# Fitting a helical minibinder to a CheY-like receiver domain

The chemical problem at this site is covering a largely nonpolar surface without stranding the polar side chains and backbone groups along its edges. The target comes from a bacterial response regulator with a CheY-like receiver domain and a winged-helix DNA-binding domain.

Target sequence: MREKYVLLVEDNPDDEELTIVALQENNIGNPVVVVRDGAEALDYLLGTETPHNLPVVVLLDLKLPKISGLEVLRRLRDHERTKFLPVVVLTSSREEEDRIQSYSLGANSYVRKPVDFGQFIEAVKQLGLYWLVWNEPPPQK

Starting binder, 67 residues: SPEIRRRLKKRLARMQMSLQFQLLIIQQAFREGGLEALRDPETRRRIRNFRRDFDEFVRVYEEYKAQ

The predicted pose of the binder on its target:
């Protein structure tokens, strides 16, 4: 039986721990495989000499040594094996998120690293989930 | 106190990451089922938990700002 797992691409040990704890707290009990740079991520996902079953989702930090997370995402979307692989981008800024959207690279979701708690509060208030719960339309601008 | 502020910051960071994964799970339920997701008791429970946990996050954030 093929085991369902999460691939975490993260070079910072503190961010790795924060992410793993968050998954555990949300009862995501899937194994987590960690790789620490973009070259290792591409070798793991696209390498032909030791093929692996694909993860159910990739949690991808954009700031990676060797090959950037943006380049990793681009390569995954260009490859037939991985072009539909779910990717959640771990970003430290809105600017990074906007760049990915402007390039139409097809990230499934974004998670902000916790650097500005006030911005997170405002972002939640702007989400469509808020209006679904209260039966009100989301703010227009 | 610098110690209190540091502890609150670490707590807020952990809470924010957890809340963001809670949101991803809820959003995926809506992507799969549309508004029918609201009929699923598990999805409704996750939404209630998110609201509770988000309210706590805001409360802890106010305490953090006061330090």
């Amino acid at each position: 039986m093929r085991e369902k797992y999460v691939l975490l691409v993260e070079d910072n040990p503190d961010d790795e721990e924060l992410t793993i704890v968050a998954l555990q707290e949300n009862n995501i009990g899937n194994p987590v495989v960690v790789v620490r740079d973009g070259a290792e991520a591409l070798d793991y996902l696209l390498g032909t000499e030791t093929p692996h079953n694909l993860p159910v989702v990739v949690l991808l930090d954009l700031k990676l040594p060797k090959i950037s997370g943006l380049e990793v995402l681009r390569r995954l979307r260009d490859h037939e094996r991985t072009k539909f692989l779910p990717v959640v981008v771990l970003t430290s800024s809105r600017e990074e998120e906007d760049r990915i959207q402007s390039y139409s690279l097809g990230a499934n979701s974004y998670v902000r690293k916790p650097v500005d708690f006030g911005q997170f509060i405002e972002a939640v208030k702007q989400l469509g989930l808020y209006w679904l719960v209260w039966n009100e339309p989301p703010p227009q601008k | 106190s610098p110690e209190i502020r540091r502890r609150l910051k670490k707590r807020l960071a952990r809470m924010q990451m957890s809340l963001q994964f809670q949101l991803l799970i809820i959003q995926q339920a809506f992507r799969e089922g549309g508004l029918e997701a609201l009929r699923d008791p598990e999805t409704r429970r996750r939404i209630r938990n998110f609201r509770r946990d988000f309210d706590e996050f805001v409360r802890v954030y106010e305490e953090y700002k006061a330090q």

The binder's first helix lies across target Ala22, Val111 and Pro114, while its third meets the target helix carrying Phe117, Ile121 and Val124. Each variant is made from, and compared with, the best design so far, called the reference. All structures and binding effects here are computed, and only experiments could confirm them.

## Leu12Phe and Leu19Ser

The binder with Leu12Phe and Leu19Ser is a weaker predicted hit than the reference. Both positions keep their partners, target Phe117 and Phe120 respectively, but binder Lys9 and Tyr64 lose Phe117. Serine offers little nonpolar surface, and the new ring may disturb its neighbors. A new hydrogen bond from binder Ser18 to target Glu25 apparently does not compensate.

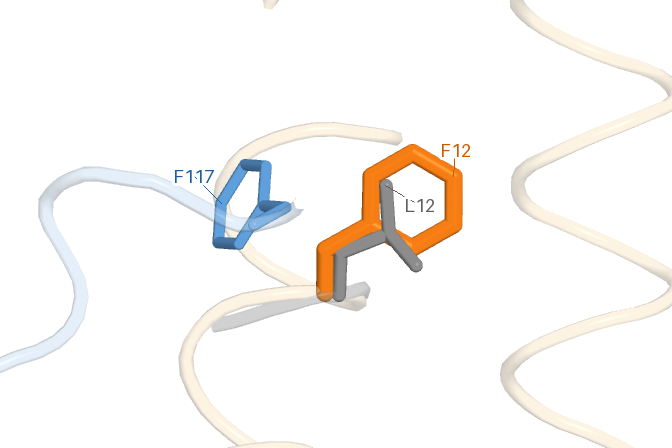
Leu12Phe beside target Phe117, with the old side chain gray, the new one orange and target residues blue. These views use one predicted model apiece and draw its polar contacts as dashes; the text goes by what most predictions agree on, which may be fewer bonds.

## Leu12Tyr and Gln16Trp

Predicted binding after Leu12Tyr and Gln16Trp deteriorates sharply. In the reference, Leu12 rests on target Phe117, and Gln16 on target Pro114 and Phe120. The variant has no reliable bound structure, so crowding by the larger rings is only a guess.

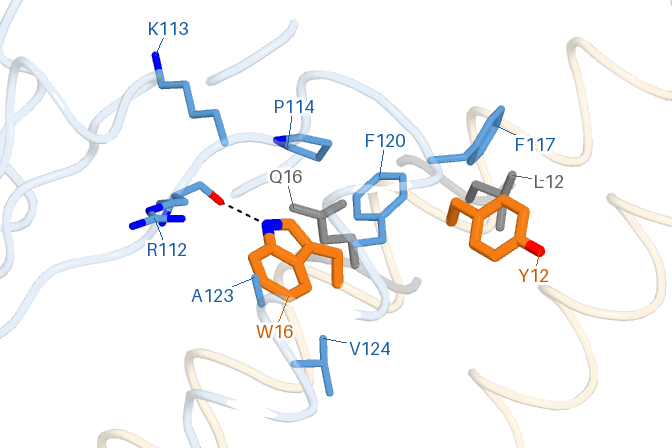
Gln16Trp and Leu12Tyr near target Pro114, Phe117 and Phe120.

## Ser18Asn and Leu35Glu

It seems that Ser18Asn and Leu35Glu together favor predicted binding. Ser18 hydrogen-bonds to target Asn26, whereas the longer asparagine reaches both Asn26 and Glu25, plausibly a better match for this polar edge. Leu35 only grazes target Leu132, and Glu35 has no lasting partner. Binder Ile25 and Leu38 also pick up target Asn26 and Trp134, respectively. Both changes enter the reference.

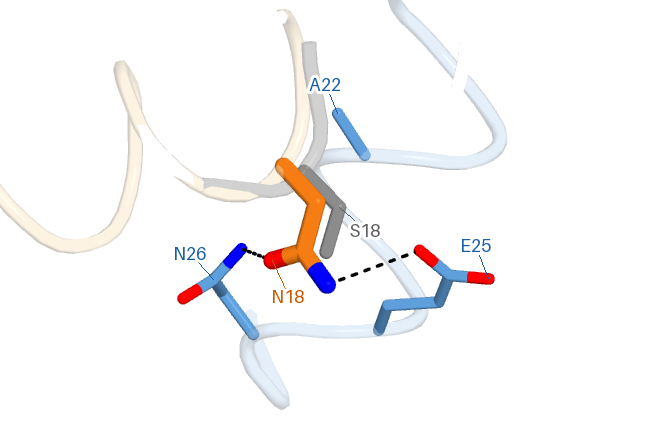
Ser18Asn with target Ala22, Glu25 and Asn26.

## Phe30Arg and Arg44Asp

Phe30Arg with Arg44Asp is likely a wash for predicted binding. Phe30 has no stable contact in the current reference, while Arg30 lies against target Val133 and Trp134. Asp44 gives up the arginine's contact with target Pro137. The effects may cancel or both be small, and the reference stays.

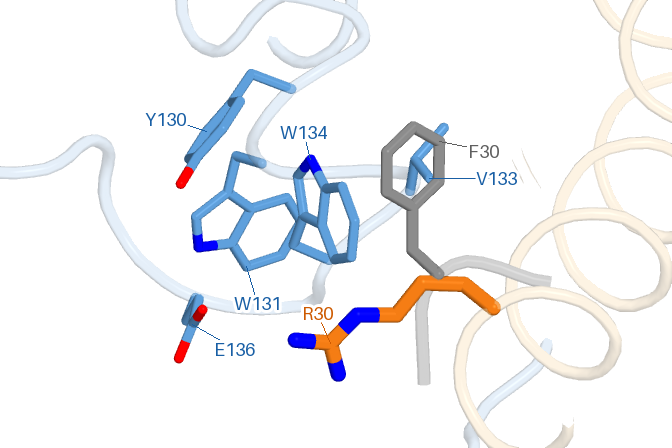
Phe30Arg near target Trp131, Val133 and Trp134.

## Gln16Tyr, Ile25Arg and Tyr61Pro

The binder with Gln16Tyr, Ile25Arg and Tyr61Pro is a far weaker predicted hit, with no dependable placement on the target. Proline is an obvious suspect: it interrupts helical hydrogen bonding and removes a ring that covers target Phe117, Gly118 and Ile121. However, Tyr16 adds bulk by target Pro114, and Arg25 adds charge by target Asn26, so the cause is unresolved.

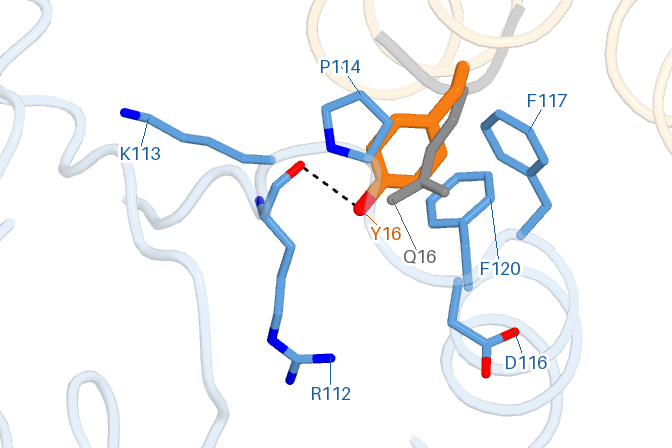
Gln16Tyr near target Pro114, Phe117 and Phe120.

## Met17Ile and Phe30Val

Modelled binding after Met17Ile and Phe30Val deteriorates greatly. Met17 reaches target Leu18, Thr19, Val111 and Pro114, while Ile17 merely brushes target Ala22. Neither residue at binder position 30 holds a steady contact. The likelier cause is that a short, branched side chain cannot follow methionine's path into the interface.

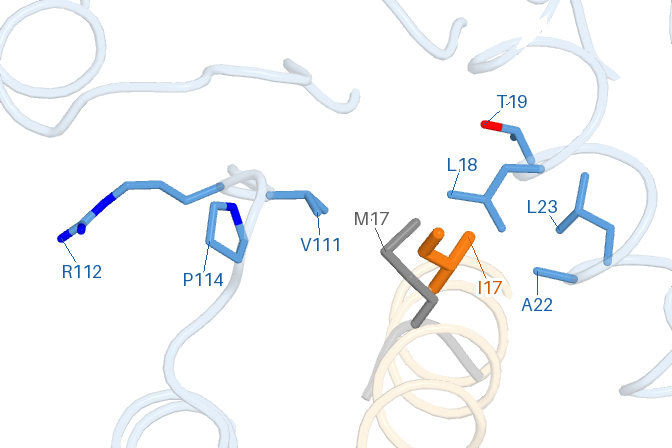
Met17Ile among target Leu18, Thr19, Ala22, Val111 and Pro114.

## Phe21Leu and Phe50Tyr

It seems that Phe21Leu with Phe50Tyr is strongly unfavorable to predicted binding. Leu21 keeps target Ala22 and Leu23 but loses Thr19 and Leu59, suggesting an underfilled pocket. Phe50 sits against target Val124, which Tyr50 hardly reaches, perhaps because its hydroxyl suits this nonpolar spot poorly. The whole binder also shifts.

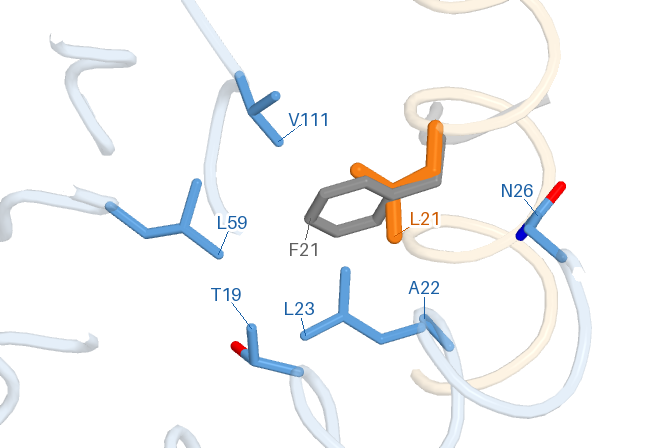
Phe21Leu among target Thr19, Ala22, Leu23 and Leu59.

## Leu12Trp and Arg51Lys

Leu12Trp with Arg51Lys is likely a major setback for predicted binding. No trustworthy complex emerges. Lysine preserves the charge of Arg51, which contacts target Leu132, so the bulky tryptophan beside target Phe117 looks more suspicious. Every aromatic tried at binder position 12 accompanies a loss, though always with a second change.

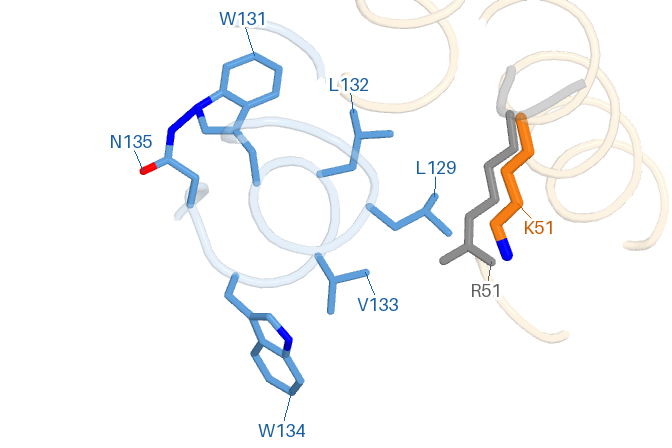
Arg51Lys near target Trp131, Leu132 and Trp134.

## Arg39Asn and Arg44Tyr

The binder with Arg39Asn and Arg44Tyr is predicted to be a comparable hit to the reference. Asn39 lets go of target Pro138, while Tyr44 keeps target Pro137 and adds Pro138. Rings stack well on proline, but trading contacts on the target's tail appears to matter little. Neither change is kept.

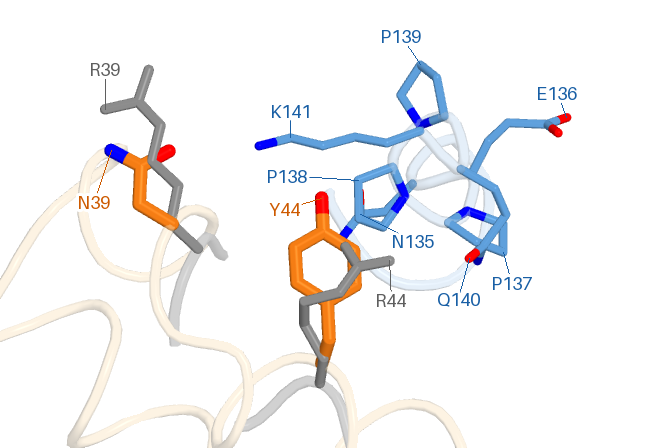
Arg44Tyr and Arg39Asn beside the target tail, including Pro137 and Pro138.

## Gln20Ser and Ile25Phe

Predicted binding after Gln20Ser and Ile25Phe improves. Ser20 gives up glutamine's packing against target Val111, Arg112 and Phe120, but keeps the hydrogen bond to the Arg112 backbone. Phe25 retains target Asn26 and extends to Ile28.

Nearby, binder Gln16 gains a hydrogen bond to the backbone of target Lys113, and binder Met17 trades target Thr19, Val111 and Pro114 for Ala22 and Lys113. The smaller serine may let the helix settle against this loop, while the ring covers more nonpolar surface. Both changes are carried forward.

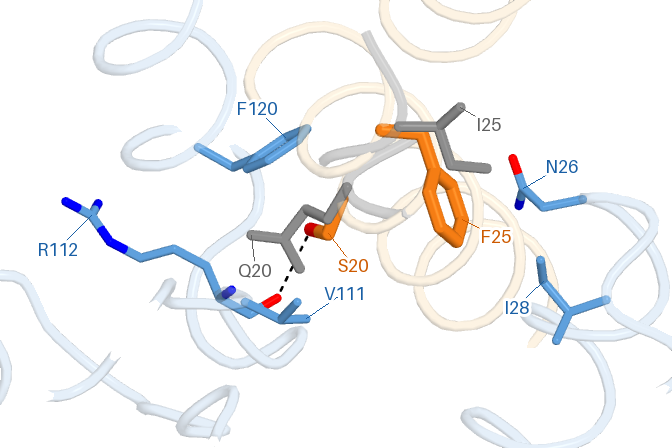
Gln20Ser and Ile25Phe with target Asn26, Ile28, Val111, Arg112 and Phe120.

## Gln16Ala and Leu24Thr

It seems that Gln16Ala with Leu24Thr is unfavorable to modelled binding. Ala16 still touches target Pro114 and Phe120 and adds Phe117, but loses the bond to the Lys113 backbone. Thr24 gains a hydrogen bond to the backbone of target Tyr110 and keeps Val111, while losing Val88 and Ser109. Either loss could outweigh the new bond.

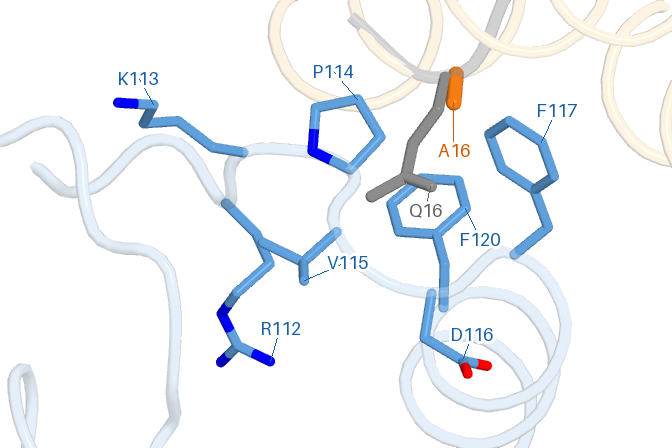
Gln16Ala near target Lys113, Pro114, Phe117 and Phe120.

## Ser20Leu, Phe50Ile and Phe57Tyr

Combining Ser20Leu, Phe50Ile and Phe57Tyr is likely a severe setback for predicted binding. Leucine's side chain cannot hydrogen-bond to target Arg112, isoleucine removes the ring on target Val124, and tyrosine brings a hydroxyl toward target Phe117, Phe120 and Ile121. With no credible bound structure, these remain possible explanations only.

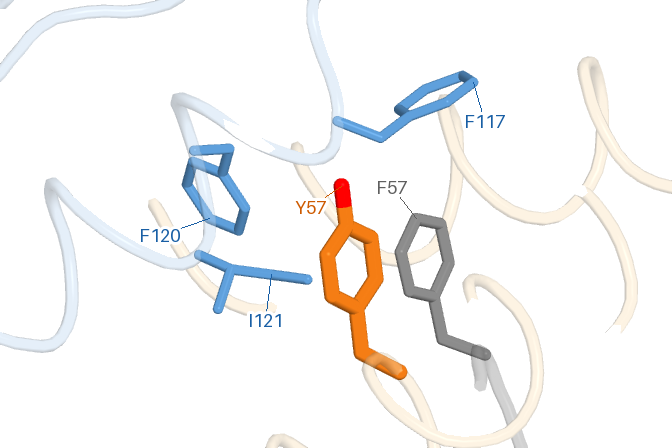
Phe57Tyr with target Phe117, Phe120 and Ile121.

## Met17Lys and Tyr61Asn

The binder with Met17Lys and Tyr61Asn is a much weaker predicted hit. Lys17 keeps target Leu18 and hydrogen-bonds to Thr19, but loses Ala22 and Lys113. Asn61 retains only target Ile121, leaving Phe117 and Gly118. Binder Gln16 and Ser20 also lose their bonds to the target backbone. Polar groups at these largely nonpolar spots may unsettle the wider interface.

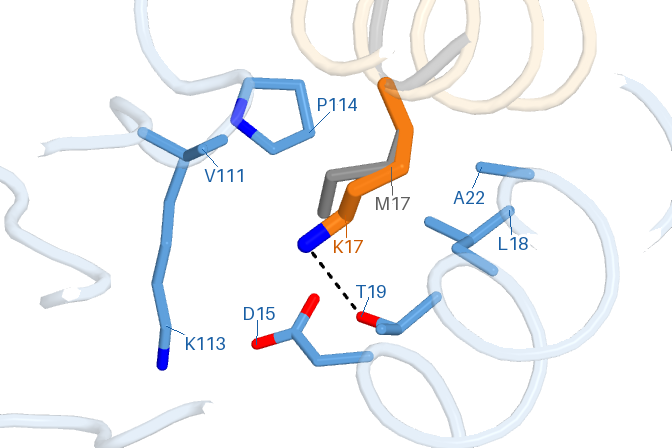
Met17Lys near target Leu18, Thr19, Ala22 and Lys113.

## Gln16Met, Gln27Leu and Asp55His

Computed binding after Gln16Met, Gln27Leu and Asp55His deteriorates. Met16 adds packing on target Arg112 and Phe117 but loses the bond to the Lys113 backbone. Leu27 drops a faint contact with target Leu127. His55 lies against target Val133 and Trp134 and bonds to the Val133 backbone, where aspartate only skims Trp134. As with Ala16, the missing glutamine amide is a plausible cost despite the extra contacts.

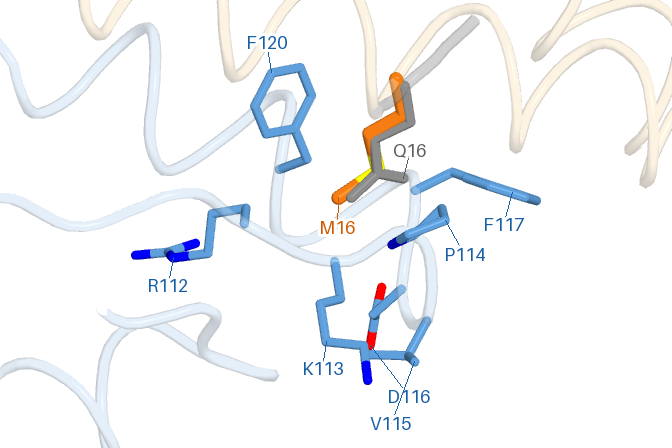
Gln16Met near target Arg112, Lys113, Pro114 and Phe117.

## Asn18Ser and Phe21Leu

It seems that Asn18Ser with Phe21Leu is highly unfavorable to predicted binding. Ser18 preserves the hydrogen bond to target Asn26, but Leu21 loses target Thr19, Leu59 and Val111. Binder Gln16 also loses its bond to target Lys113. Leu21 has now accompanied a large drop with different companion changes, suggesting that the pocket needs the ring.

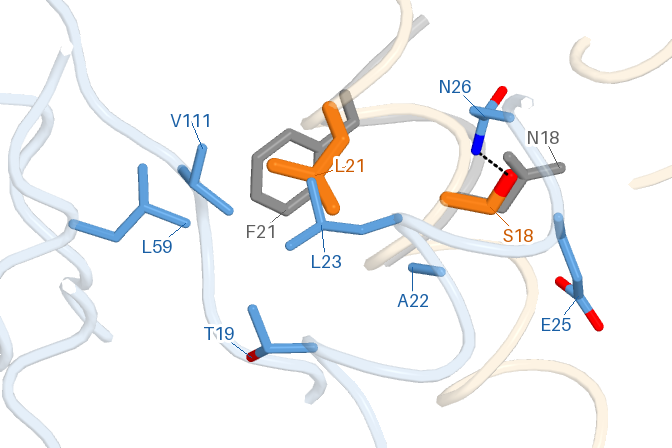
Phe21Leu and Asn18Ser with target Thr19, Leu23, Asn26, Leu59 and Val111.

## Asn18Ser and Ser20Gln

Restoring the starting residues with Asn18Ser and Ser20Gln is likely a setback for predicted binding. Ser18 still bonds to target Asn26. Gln20 keeps the Arg112 backbone bond and regains its packing, yet binder Gln16 and Met17 both lose target Lys113. This fits the idea that serine at position 20 helps its neighbors reach the loop. The loss is milder than when Ser18 comes with Leu21, further implicating that leucine.

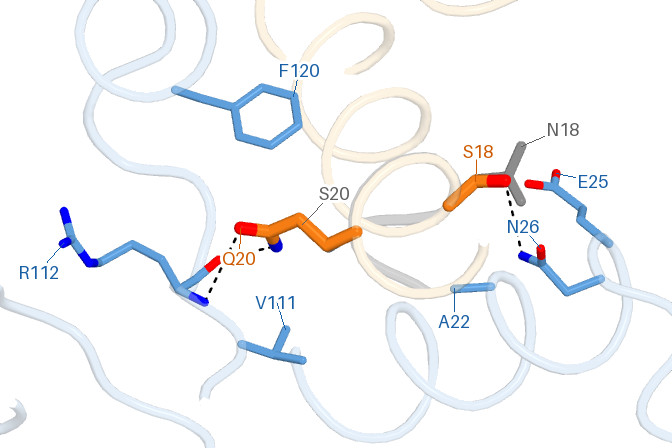
Ser20Gln and Asn18Ser with target Asn26, Val111, Arg112 and Phe120.

## Glu3Trp, Ala13Gln and Leu24Met

The binder with Glu3Trp, Ala13Gln and Leu24Met is a stronger predicted hit. Ala13 touches only target Pro114, whereas Gln13 also reaches Leu18 and Phe117. Met24 keeps leucine's partners, target Val88, Ser109 and Val111, and position 3 has no stable contact before or after. Binder Met17 also regains target Pro114. Glutamine's reach is the most visible explanation, though its effect is not isolated. All three changes join the reference.

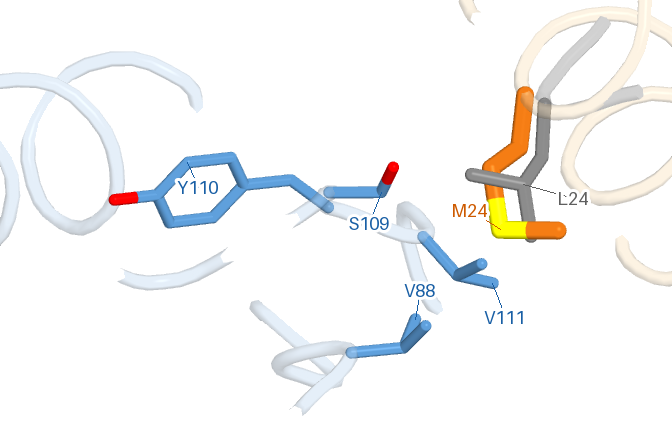
Leu24Met against target Val88, Ser109, Tyr110 and Val111.

## Ile26Tyr, Arg51Phe and Val58Phe

Predicted binding after Ile26Tyr, Arg51Phe and Val58Phe deteriorates steeply. Tyr26 gains target Trp131, where isoleucine has no steady partner. Position 51 trades marginal contacts with target Trp131 and Trp134 for equally marginal ones with Val124 and Gly128. Phe58 keeps target Ile121, while binder Tyr61 loses target Gly118. These modest differences do not explain so large a drop.

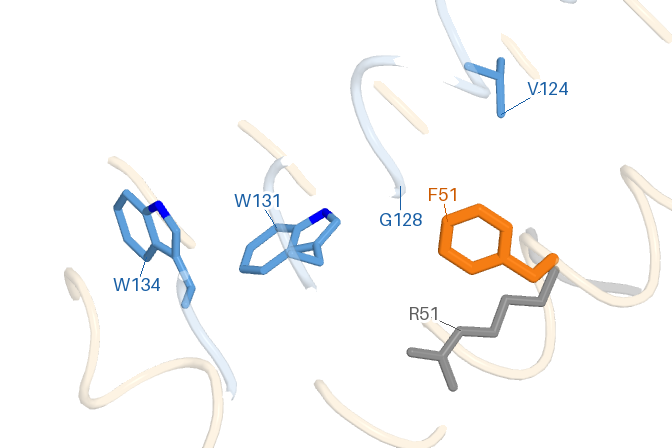
Arg51Phe near target Val124, Gly128, Trp131 and Trp134.

## The resulting design

The best design combines Glu3Trp, Ala13Gln, Ser18Asn, Gln20Ser, Leu24Met, Ile25Phe and Leu35Glu. It is predicted to bind far better than the start, with a confidently modelled interface.

Final sequence: SPWIRRRLKKRLQRMQMNLSFQLMFIQQAFREGGEEALRDPETRRRIRNFRRDFDEFVRVYEEYKAQ

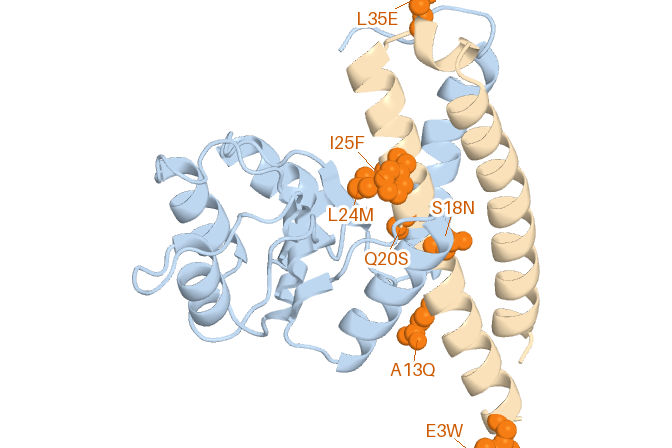
The final complex, with the target pale blue, the binder pale orange and side chains that differ from the start as orange spheres.

## What this target wants from a binder

The predictions favor a nonpolar center on the binder's first helix: flexible Met17 by target Leu18 and Pro114, aromatic Phe21 reaching target Leu59, and methionine or leucine at position 24 over target Val88 and Val111. Binder Leu12 and Leu19 cover target Phe117 and Phe120. On the third helix, Phe50, Phe54, Phe57 and Tyr61 cover the target surface from Phe117 to Val124, although Phe54 is never varied.

They also favor well-placed polar groups, with binder Gln16 and the small Ser20 bonding to the backbone of target Lys113 and Arg112, and Asn18 bonding to target Asn26. Binder Gln13 and Phe25 extend the contact surface, while swaps at positions 39 and 44 make little predicted difference.

The predictions argue against aromatics at binder positions 12 and 16, a branched or charged residue at 17, leucine at 21, and losing the ring at 61. Since changes always come in groups, these are inferences about individual positions. Extra contacts alone are a poor guide, as several variants gain them while disturbing the central packing or backbone hydrogen bonds and are predicted to bind less well.